# Editing a nanobody against an endonuclease

The target was an endonuclease from candidate phyla bacteria.

Target sequence: MYYVYILRSGSNNKYYIGYTSDLNQRIKSHNSGRNKSTKVGIPWKVVHNEQFEDKKSAWLREKQIKDYKGGEAFKKLINGGVA

Starting nanobody, numbered sequentially along the chain: QVQLQESGGGLVQAGGSLRLSCAASGSISSFNRLGWYRQAPGKQRELVAAISSAGSINYANSVKGRFTISRDNAANTVYLQMNSLKPEDTAVYYCNVFRSLDDSLFELYWGQGTQVTVSS

Backbone model:
């Protein structure tokens, strides 16, 4: 199982998009300061995730979400879909 | 962090024009995408116009030929010139800016919105 996820920083209001095979471990890693790019934004909260059976599907979906450039499609994901 | 302030909204008769401004509290030259969205009563927020750092421009079909997005990097401002306004253009208009910090990390800012009302 693979997960595509979106984090929202509680301290600096930035967003992080990634994918992983172990979501719980990855979120703990971000919040423990082990990731340079997210260290200054601790604490991080998961605001969206999607599950995939294979890595390629998760990777393609991650790229698609990054290509939204924070627009309306991105906003719909983090607000739980249709408002 | 960047703060956005929209202005230029108001009440206008159909066929009229308005120019919206979105002033940023910092440099906009590094943002990858700047855009205008609108939300009419009872509807979802929709894209109106966007401009990329490379100069690519995208308009919603409903506003093509009537609206023009532009930016002034020296003034840190994004504009939306709205001509030939129609009652269906009535909405709260929001500006939005996006900046990629690395492959995975980005900033997203929204303004508070400005009301545009087009009377028939």
């Amino acid at each position: 199982m693979y997960y595509v996820y979106i984090l929202r920083s509680g301290s600096n209001n930035k967003y992080y998009i990634g994918y992983t095979s172990d979501l719980n471990q990855r979120i703990k890693s971000h919040n423990s300061g082990r990731n340079k790019s997210t260290k200054v934004g601790i604490p991080w909260k998961v605001v969206h995730n999607e599950q995939f059976e294979d890595k390629k599907s998760a990777w393609l979906r991650e790229k698609q979400i990054k290509d939204y450039k924070g627009g309306e499609a991105f906003k719909k994901l983090i607000n739980g879909g249709v408002a | 962090q960047v703060q956005l302030q929209e202005s230029g909204g108001g009440l206008v008769q159909a066929g009229g024009s308005l120019r919206l401004s979105c002033a940023a509290s910092g440099s906009i030259s590094s943002f990858n995408r700047l855009g205008w969205y609108r939300q009419a009563p009872g509807k979802q927020r929709e894209l109106v116009a966007a401009i990329s750092s490379a100069g690519s421009i995208n308009y919603a079909n409903s506003v093509k030929g009537r609206f023009t997005i532009s930016r002034d990097n020296a003034a840190n401002t994004v504009y939306l010139q709205m001509n030939s306004l129609k009652p269906e253009d009535t909405a709260v208009y929001y500006c939005n800016v996006f900046r990629s910090l690395d492959d995975s990390l980005f900033e997203l800012y929204w303004g508070q919105g400005t009301q545009v009302t087009v009377s028939s």

Nothing was measured in the laboratory; every structure and outcome here is a computed prediction.

## CDR3 near the target's K75 and I17

The first candidate carried F98D, in the binder's CDR3 loop, where F98 lay against the target's K69 and G70. The predicted effect on binding was favorable. The pose shifted, and D98 formed a salt bridge with the target's K75. The binder's N96 gained a hydrogen bond to that lysine, while its R45 moved away from it. Replacing a like-charge neighbor with an opposite charge probably helped, though the binder's D103 lost a backbone hydrogen bond to the target's K66. This candidate became the parent sequence, the basis for further edits and comparisons.

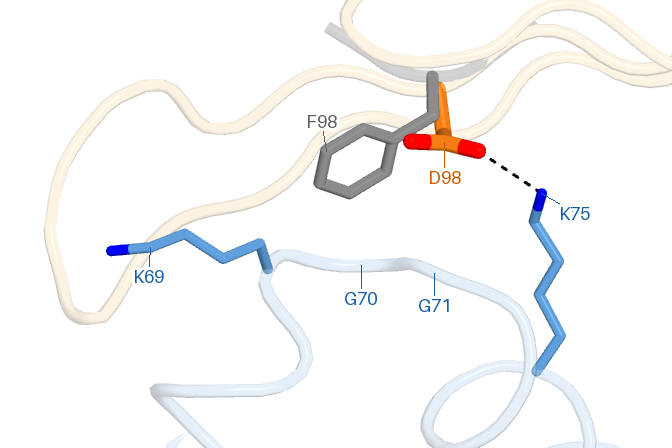
F98D near the target's K69, G70 and K75, with the old binder laid onto the new pose, the old side chain gray, the new one orange and target residues blue. These views use one predicted model apiece and draw its polar contacts as dashes; the text follows the consensus of the predictions, so the two can differ.

S104A removed a hydroxyl from the binder. S104 touched the target's Y16, hydrogen-bonded to K66 and paired backbone to backbone with I17. Relative to the parent sequence, the edit did essentially nothing to predicted binding. Alanine kept the Y16 and I17 contacts, suggesting that the bond to K66 was dispensable. The edit was not kept.

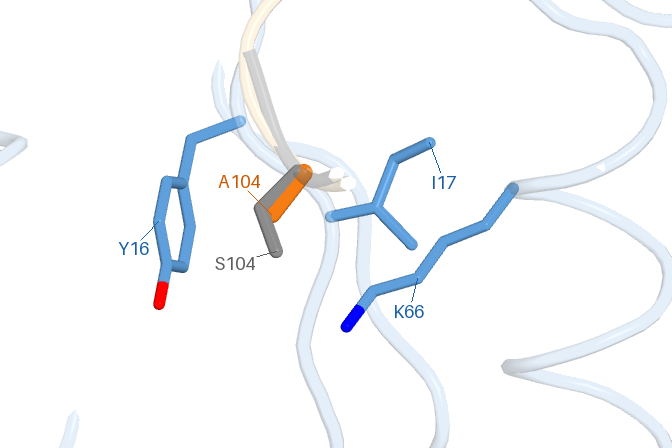
S104A with the target's Y16, I17 and K66.

N96D put an acid in place of the CDR3 asparagine that hydrogen-bonded to the target's K75. As far as modelled binding went, it was highly detrimental. D96 did form a salt bridge with K75, so the contacts did not explain the loss. Possibly a second carboxylate so near the binder's D98 was hard to accommodate.

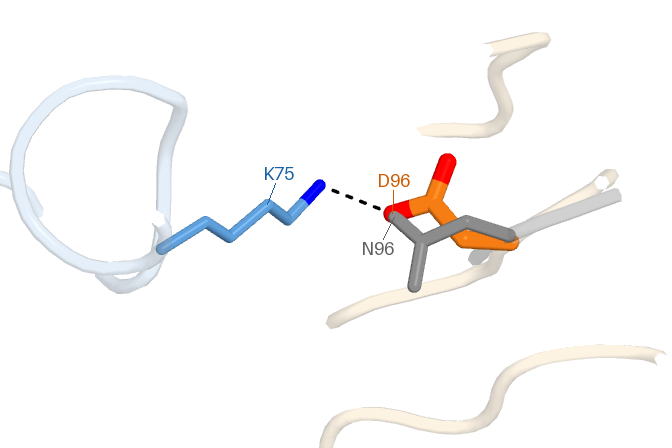
N96D with the target's K75.

D98E lengthened the binder's acid that bridged to the target's K75. With this edit, affinity was expected to increase. E98 kept the bridge and touched the target's G70, while R33 in the binder's CDR1 gained a salt bridge with the target's E72. The extra reach probably allowed a better fit, even though E98 now sat near E72 and R33 near K75, both like-charge pairings. This candidate became the parent sequence.

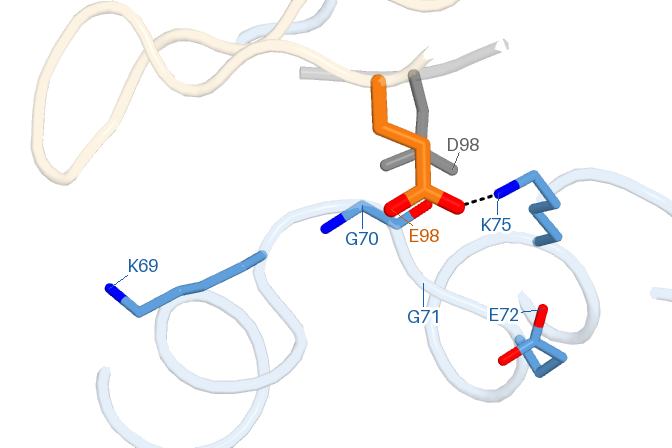
D98E with the target's G70, E72 and K75.

## Along the CDR3 loop

S100D added a charge at a binder position with no consistent target contact. The modelled complex appeared far less stable than that of the parent sequence. The binder could no longer be placed with confidence, and no lost contact of the serine could account for that. Aspartate may have disturbed the loop's shape.

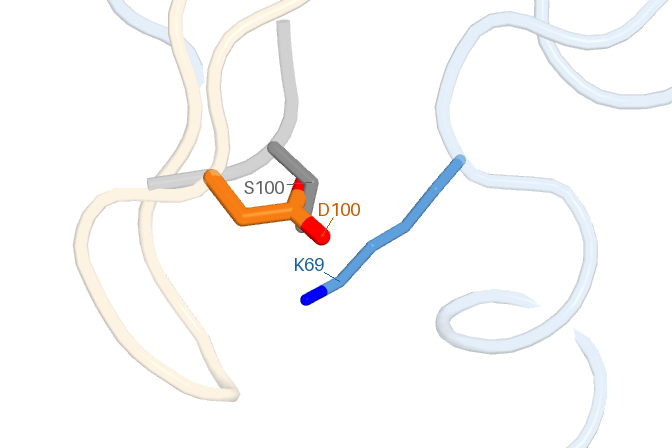
S100D with the target's K69.

L101S swapped the binder's leucine resting on the target's K14 for a small polar residue. The prediction for binding was unfavorable. S101 made no lasting contact, and the binder's S104 lost its side-chain hydrogen bond to the backbone of the target's I17. A lysine has a hydrocarbon stem beneath its charge, which leucine probably covered better than serine could.

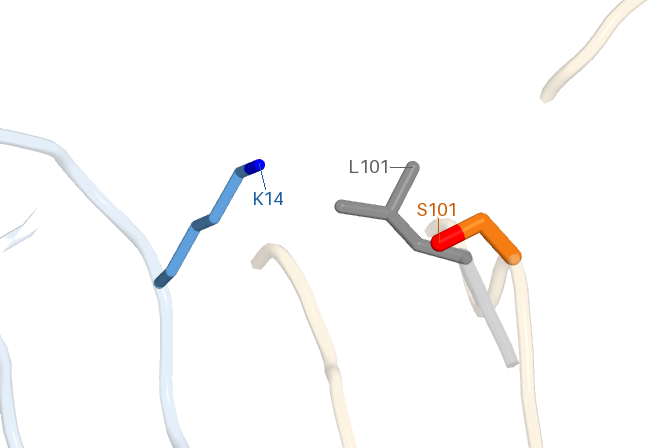
L101S with the target's K14.

Y109N replaced a CDR3 ring that leaned on the target's N13. The edit reduced predicted binding. N109 did not hold on to the target, and the binder's E107 lost its salt bridge with the target's K14. The tyrosine may have both supplied contact surface and steadied this end of the loop.

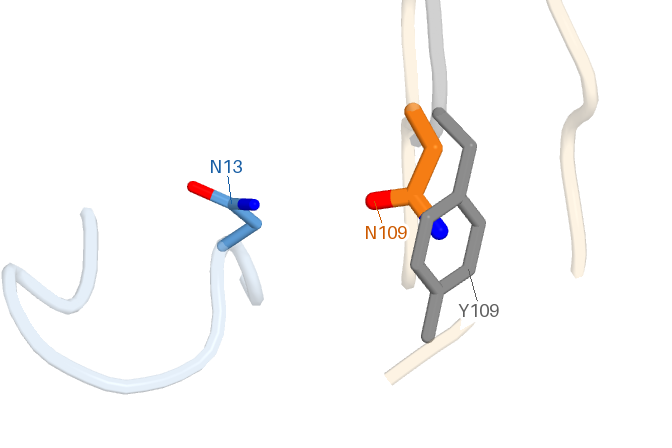
Y109N with the target's N13.

E98R reversed the charge of the binder residue that touched the target's G70 and bridged to K75. For modelled binding, it was severely detrimental. R98 lay against the target's K69 instead. The binder's R33 lost its bridge to the target's E72, and its R45 again came close to K75. A positive side chain seemed poorly suited to this lysine-flanked patch.

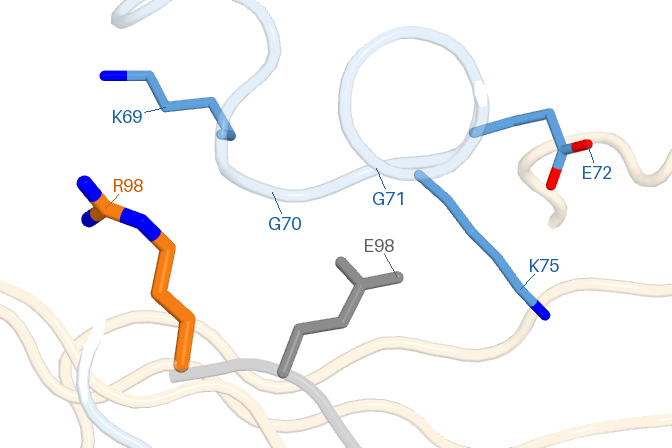
E98R with the target's K69, G70, E72 and K75.

L105S shrank the binder's leucine that nestled against the target's K14 and Y16. Affinity was predicted to decrease. S105 only grazed the target's Y15 and Y16, and the neighboring binder residue S104 lost its side-chain bond to the target's I17. Serine probably lacked the nonpolar bulk to cover the tyrosine ring and lysine stem.

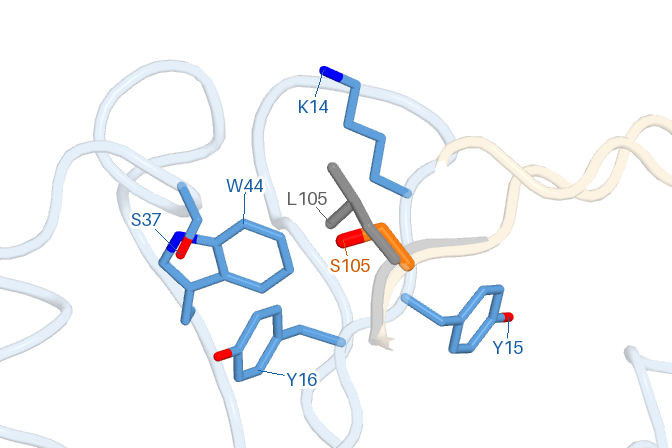
L105S with the target's K14, Y15 and Y16.

L101D placed an acid where the binder's leucine touched the target's K14. The complex appeared much less stable in the prediction, and no reliable binding arrangement emerged. An opposite charge beside a lysine can look attractive, but as with serine, giving up leucine's nonpolar contact seemed to be costly.

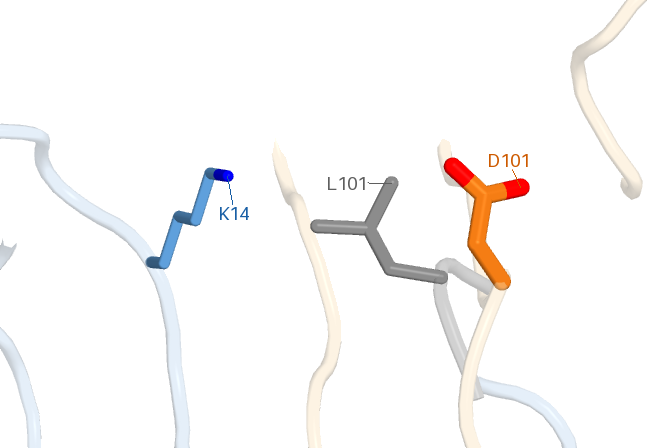
L101D with the target's K14.

L105N exchanged the binder's leucine on the target's K14 and Y16 for an amide of similar size. The computed effect was strongly unfavorable. N105 still touched Y16 but not K14, and the binder's E107 lost its salt bridge to that lysine. Together with the serine result, this suggested that the position needed hydrophobic character as well as volume.

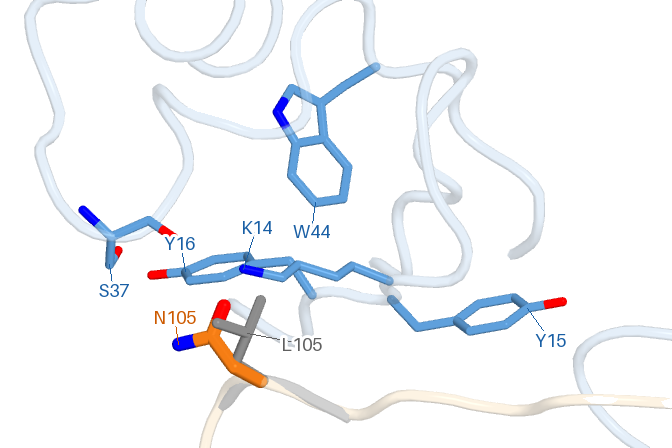
L105N with the target's K14, Y15 and Y16.

## CDR3 between the target's Y15 and K75

F106G removed the binder's ring that sat against the target's I17, K66 and K69, at a residue whose backbone paired with Y15. The edit sharply reduced predicted binding, leaving the binder's placement uncertain. Glycine can still make backbone hydrogen bonds, so the likely causes were the missing hydrophobic anchor and a more flexible loop.

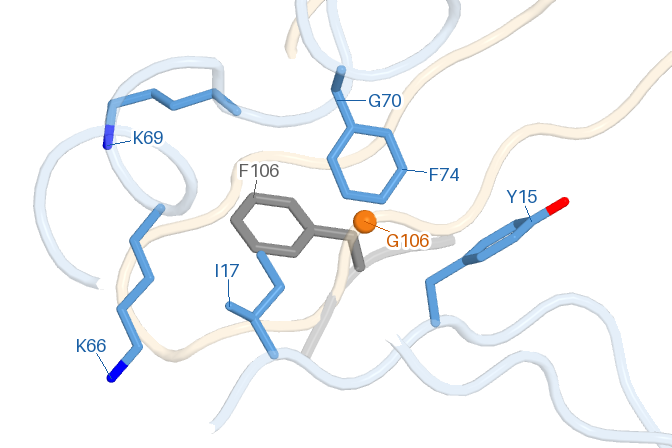
F106G laid onto the parent sequence's pose, with the target's Y15, I17, K66 and K69.

E98A trimmed to a methyl group the binder's glutamate that touched the target's G70 and bridged to K75. It was predicted to be detrimental to binding. A98 kept the G70 contact but could form no salt bridge, and the binder's framework residues Y37 and Q44 lost touch with the target's A83 and V82, respectively. This pointed to the carboxylate as a useful part of the side chain.

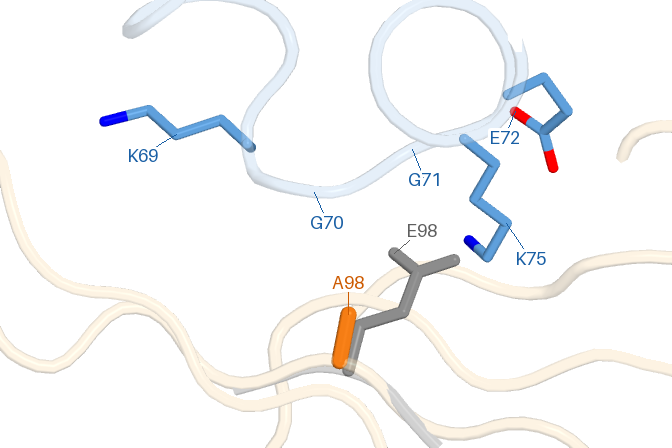
E98A with the target's G70, E72 and K75.

L101F enlarged the binder's hydrophobic residue on the target's K14. Affinity was expected to fall steeply. F101 still touched K14, but the binder's E107 lost its bridge to that lysine, and its F106 lost contact with the target's K66. Hydrophobicity alone was apparently not enough, and the ring may have displaced its neighbors where leucine fitted.

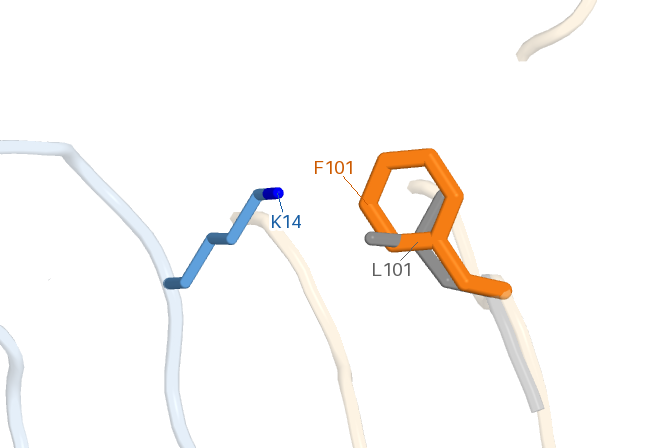
L101F with the target's K14.

E98S put a short hydroxyl side chain in place of the binder's acid by the target's G70 and K75. The predicted complex appeared far less stable than that of the parent sequence, with no dependable pose. Losing the salt bridge probably contributed, although that did not explain why serine fared worse than alanine.

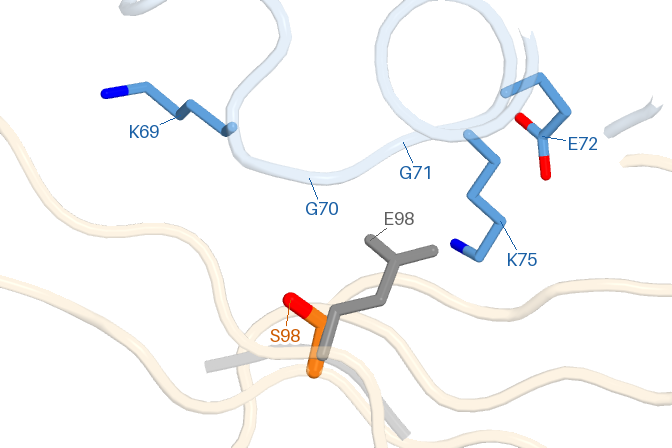
E98S laid onto the parent sequence's pose, with the target's G70, E72 and K75.

S104G removed the binder side chain that touched the target's Y16 and hydrogen-bonded to I17 and K66. The modelled effect on binding was very unfavorable. Only the backbone pairing with I17 survived at this position. Since alanine had been tolerated in an earlier parent sequence, a small side chain may have been enough to touch Y16 and restrain the backbone, and glycine offered none.

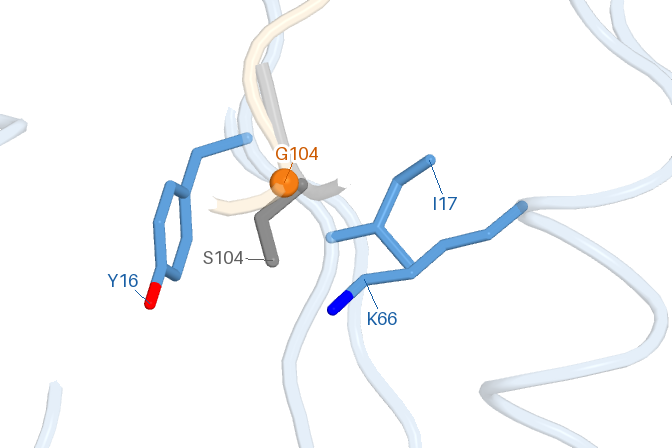
S104G with the target's Y16, I17 and K66.

L108H introduced a polar ring where the binder's leucine lay among the target's Y15, G70, F74 and K75, its backbone paired with N13. The edit greatly reduced computed binding. H108 kept most of those contacts and hydrogen-bonded to the backbone of G70, while the binder's F106 lost touch with the target's K66. One new bond probably could not repay the cost of burying a polar ring in a largely hydrophobic pocket.

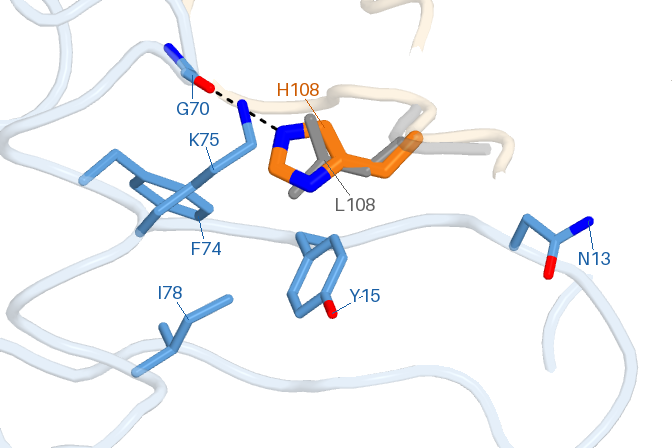
L108H with the target's N13, Y15, G70, F74 and K75.

E107Y replaced the binder's glutamate that lay along the target's K14 and formed a salt bridge with it. As far as predicted binding went, the edit was highly detrimental. No trustworthy pose was found. Loss of the charge pair was a plausible cause, though the ring's bulk could also have interfered.

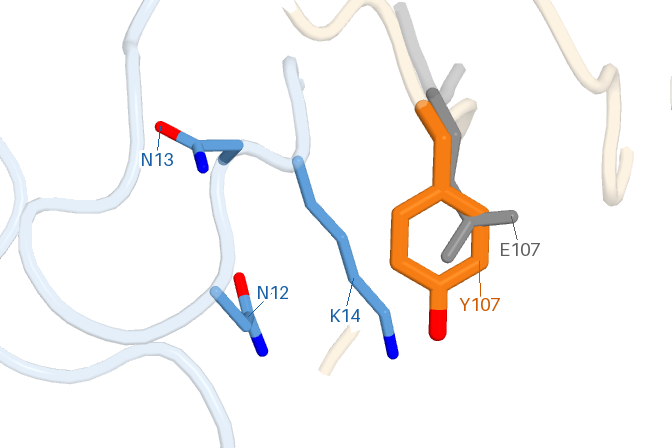
E107Y with the target's N12, N13 and K14.

D102T removed a charge from a CDR3 position that had no persistent contact with the target. With this edit, affinity was predicted to increase. T102 made no steady contact either, so the contacts offered no explanation. Threonine may have better supported the loop's bound shape. The edit was kept.

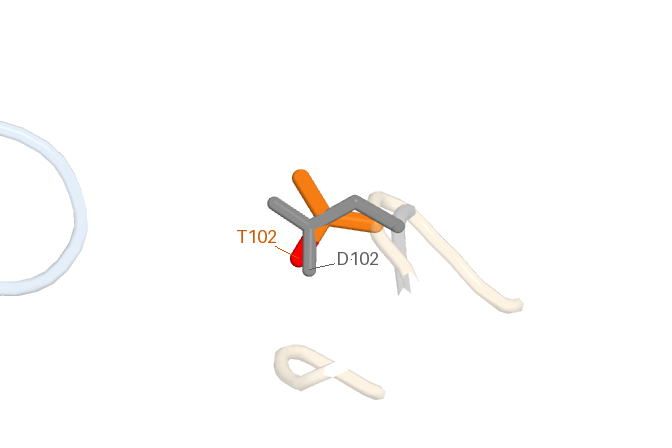
D102T, with no target residue close enough to be drawn.

## The whole interface

The best design overall carried F98E, reached by way of aspartate, and D102T. Its interface was modelled with confidence, and it was predicted to bind far better than the starting nanobody.

Final sequence: QVQLQESGGGLVQAGGSLRLSCAASGSISSFNRLGWYRQAPGKQRELVAAISSAGSINYANSVKGRFTISRDNAANTVYLQMNSLKPEDTAVYYCNVERSLTDSLFELYWGQGTQVTVSS

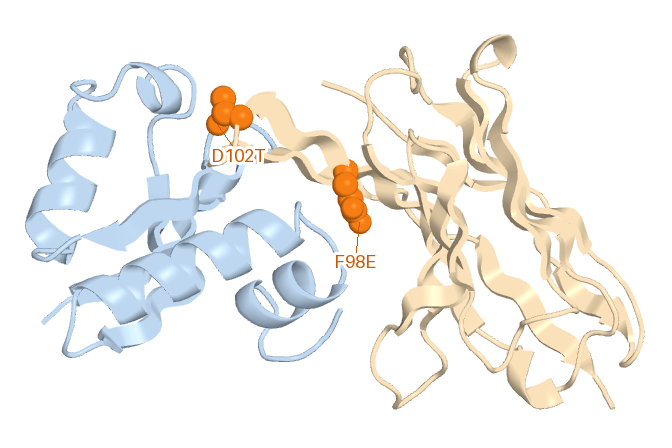
The final complex, with the target pale blue, the binder pale orange and the side chains that differ from the start shown as orange spheres.

The predictions favored a CDR3 that paired its backbone with the target's N13, Y15 and I17, through binder positions 108, 106 and 104. On the binder's side, they favored a small side chain at 104, phenylalanine at 106, leucines at 101, 105 and 108, and tyrosine at 109. Charge was best placed at E98, facing the target's K75, and E107, facing its K14. Outside CDR3, the binder's R33, Y37 and L47 met the target's E72 and its W110 met K75, though none of these was edited.

The predictions argued against polar replacements for the leucines, aromatic rings at binder positions 101 and 107, glycine at 104 or 106, and giving up the acid at 98. Although the target presented several lysines, extra acids were not generally welcome: aspartate was disfavored at binder positions 96, 100 and 101, and threonine was preferred to it at 102.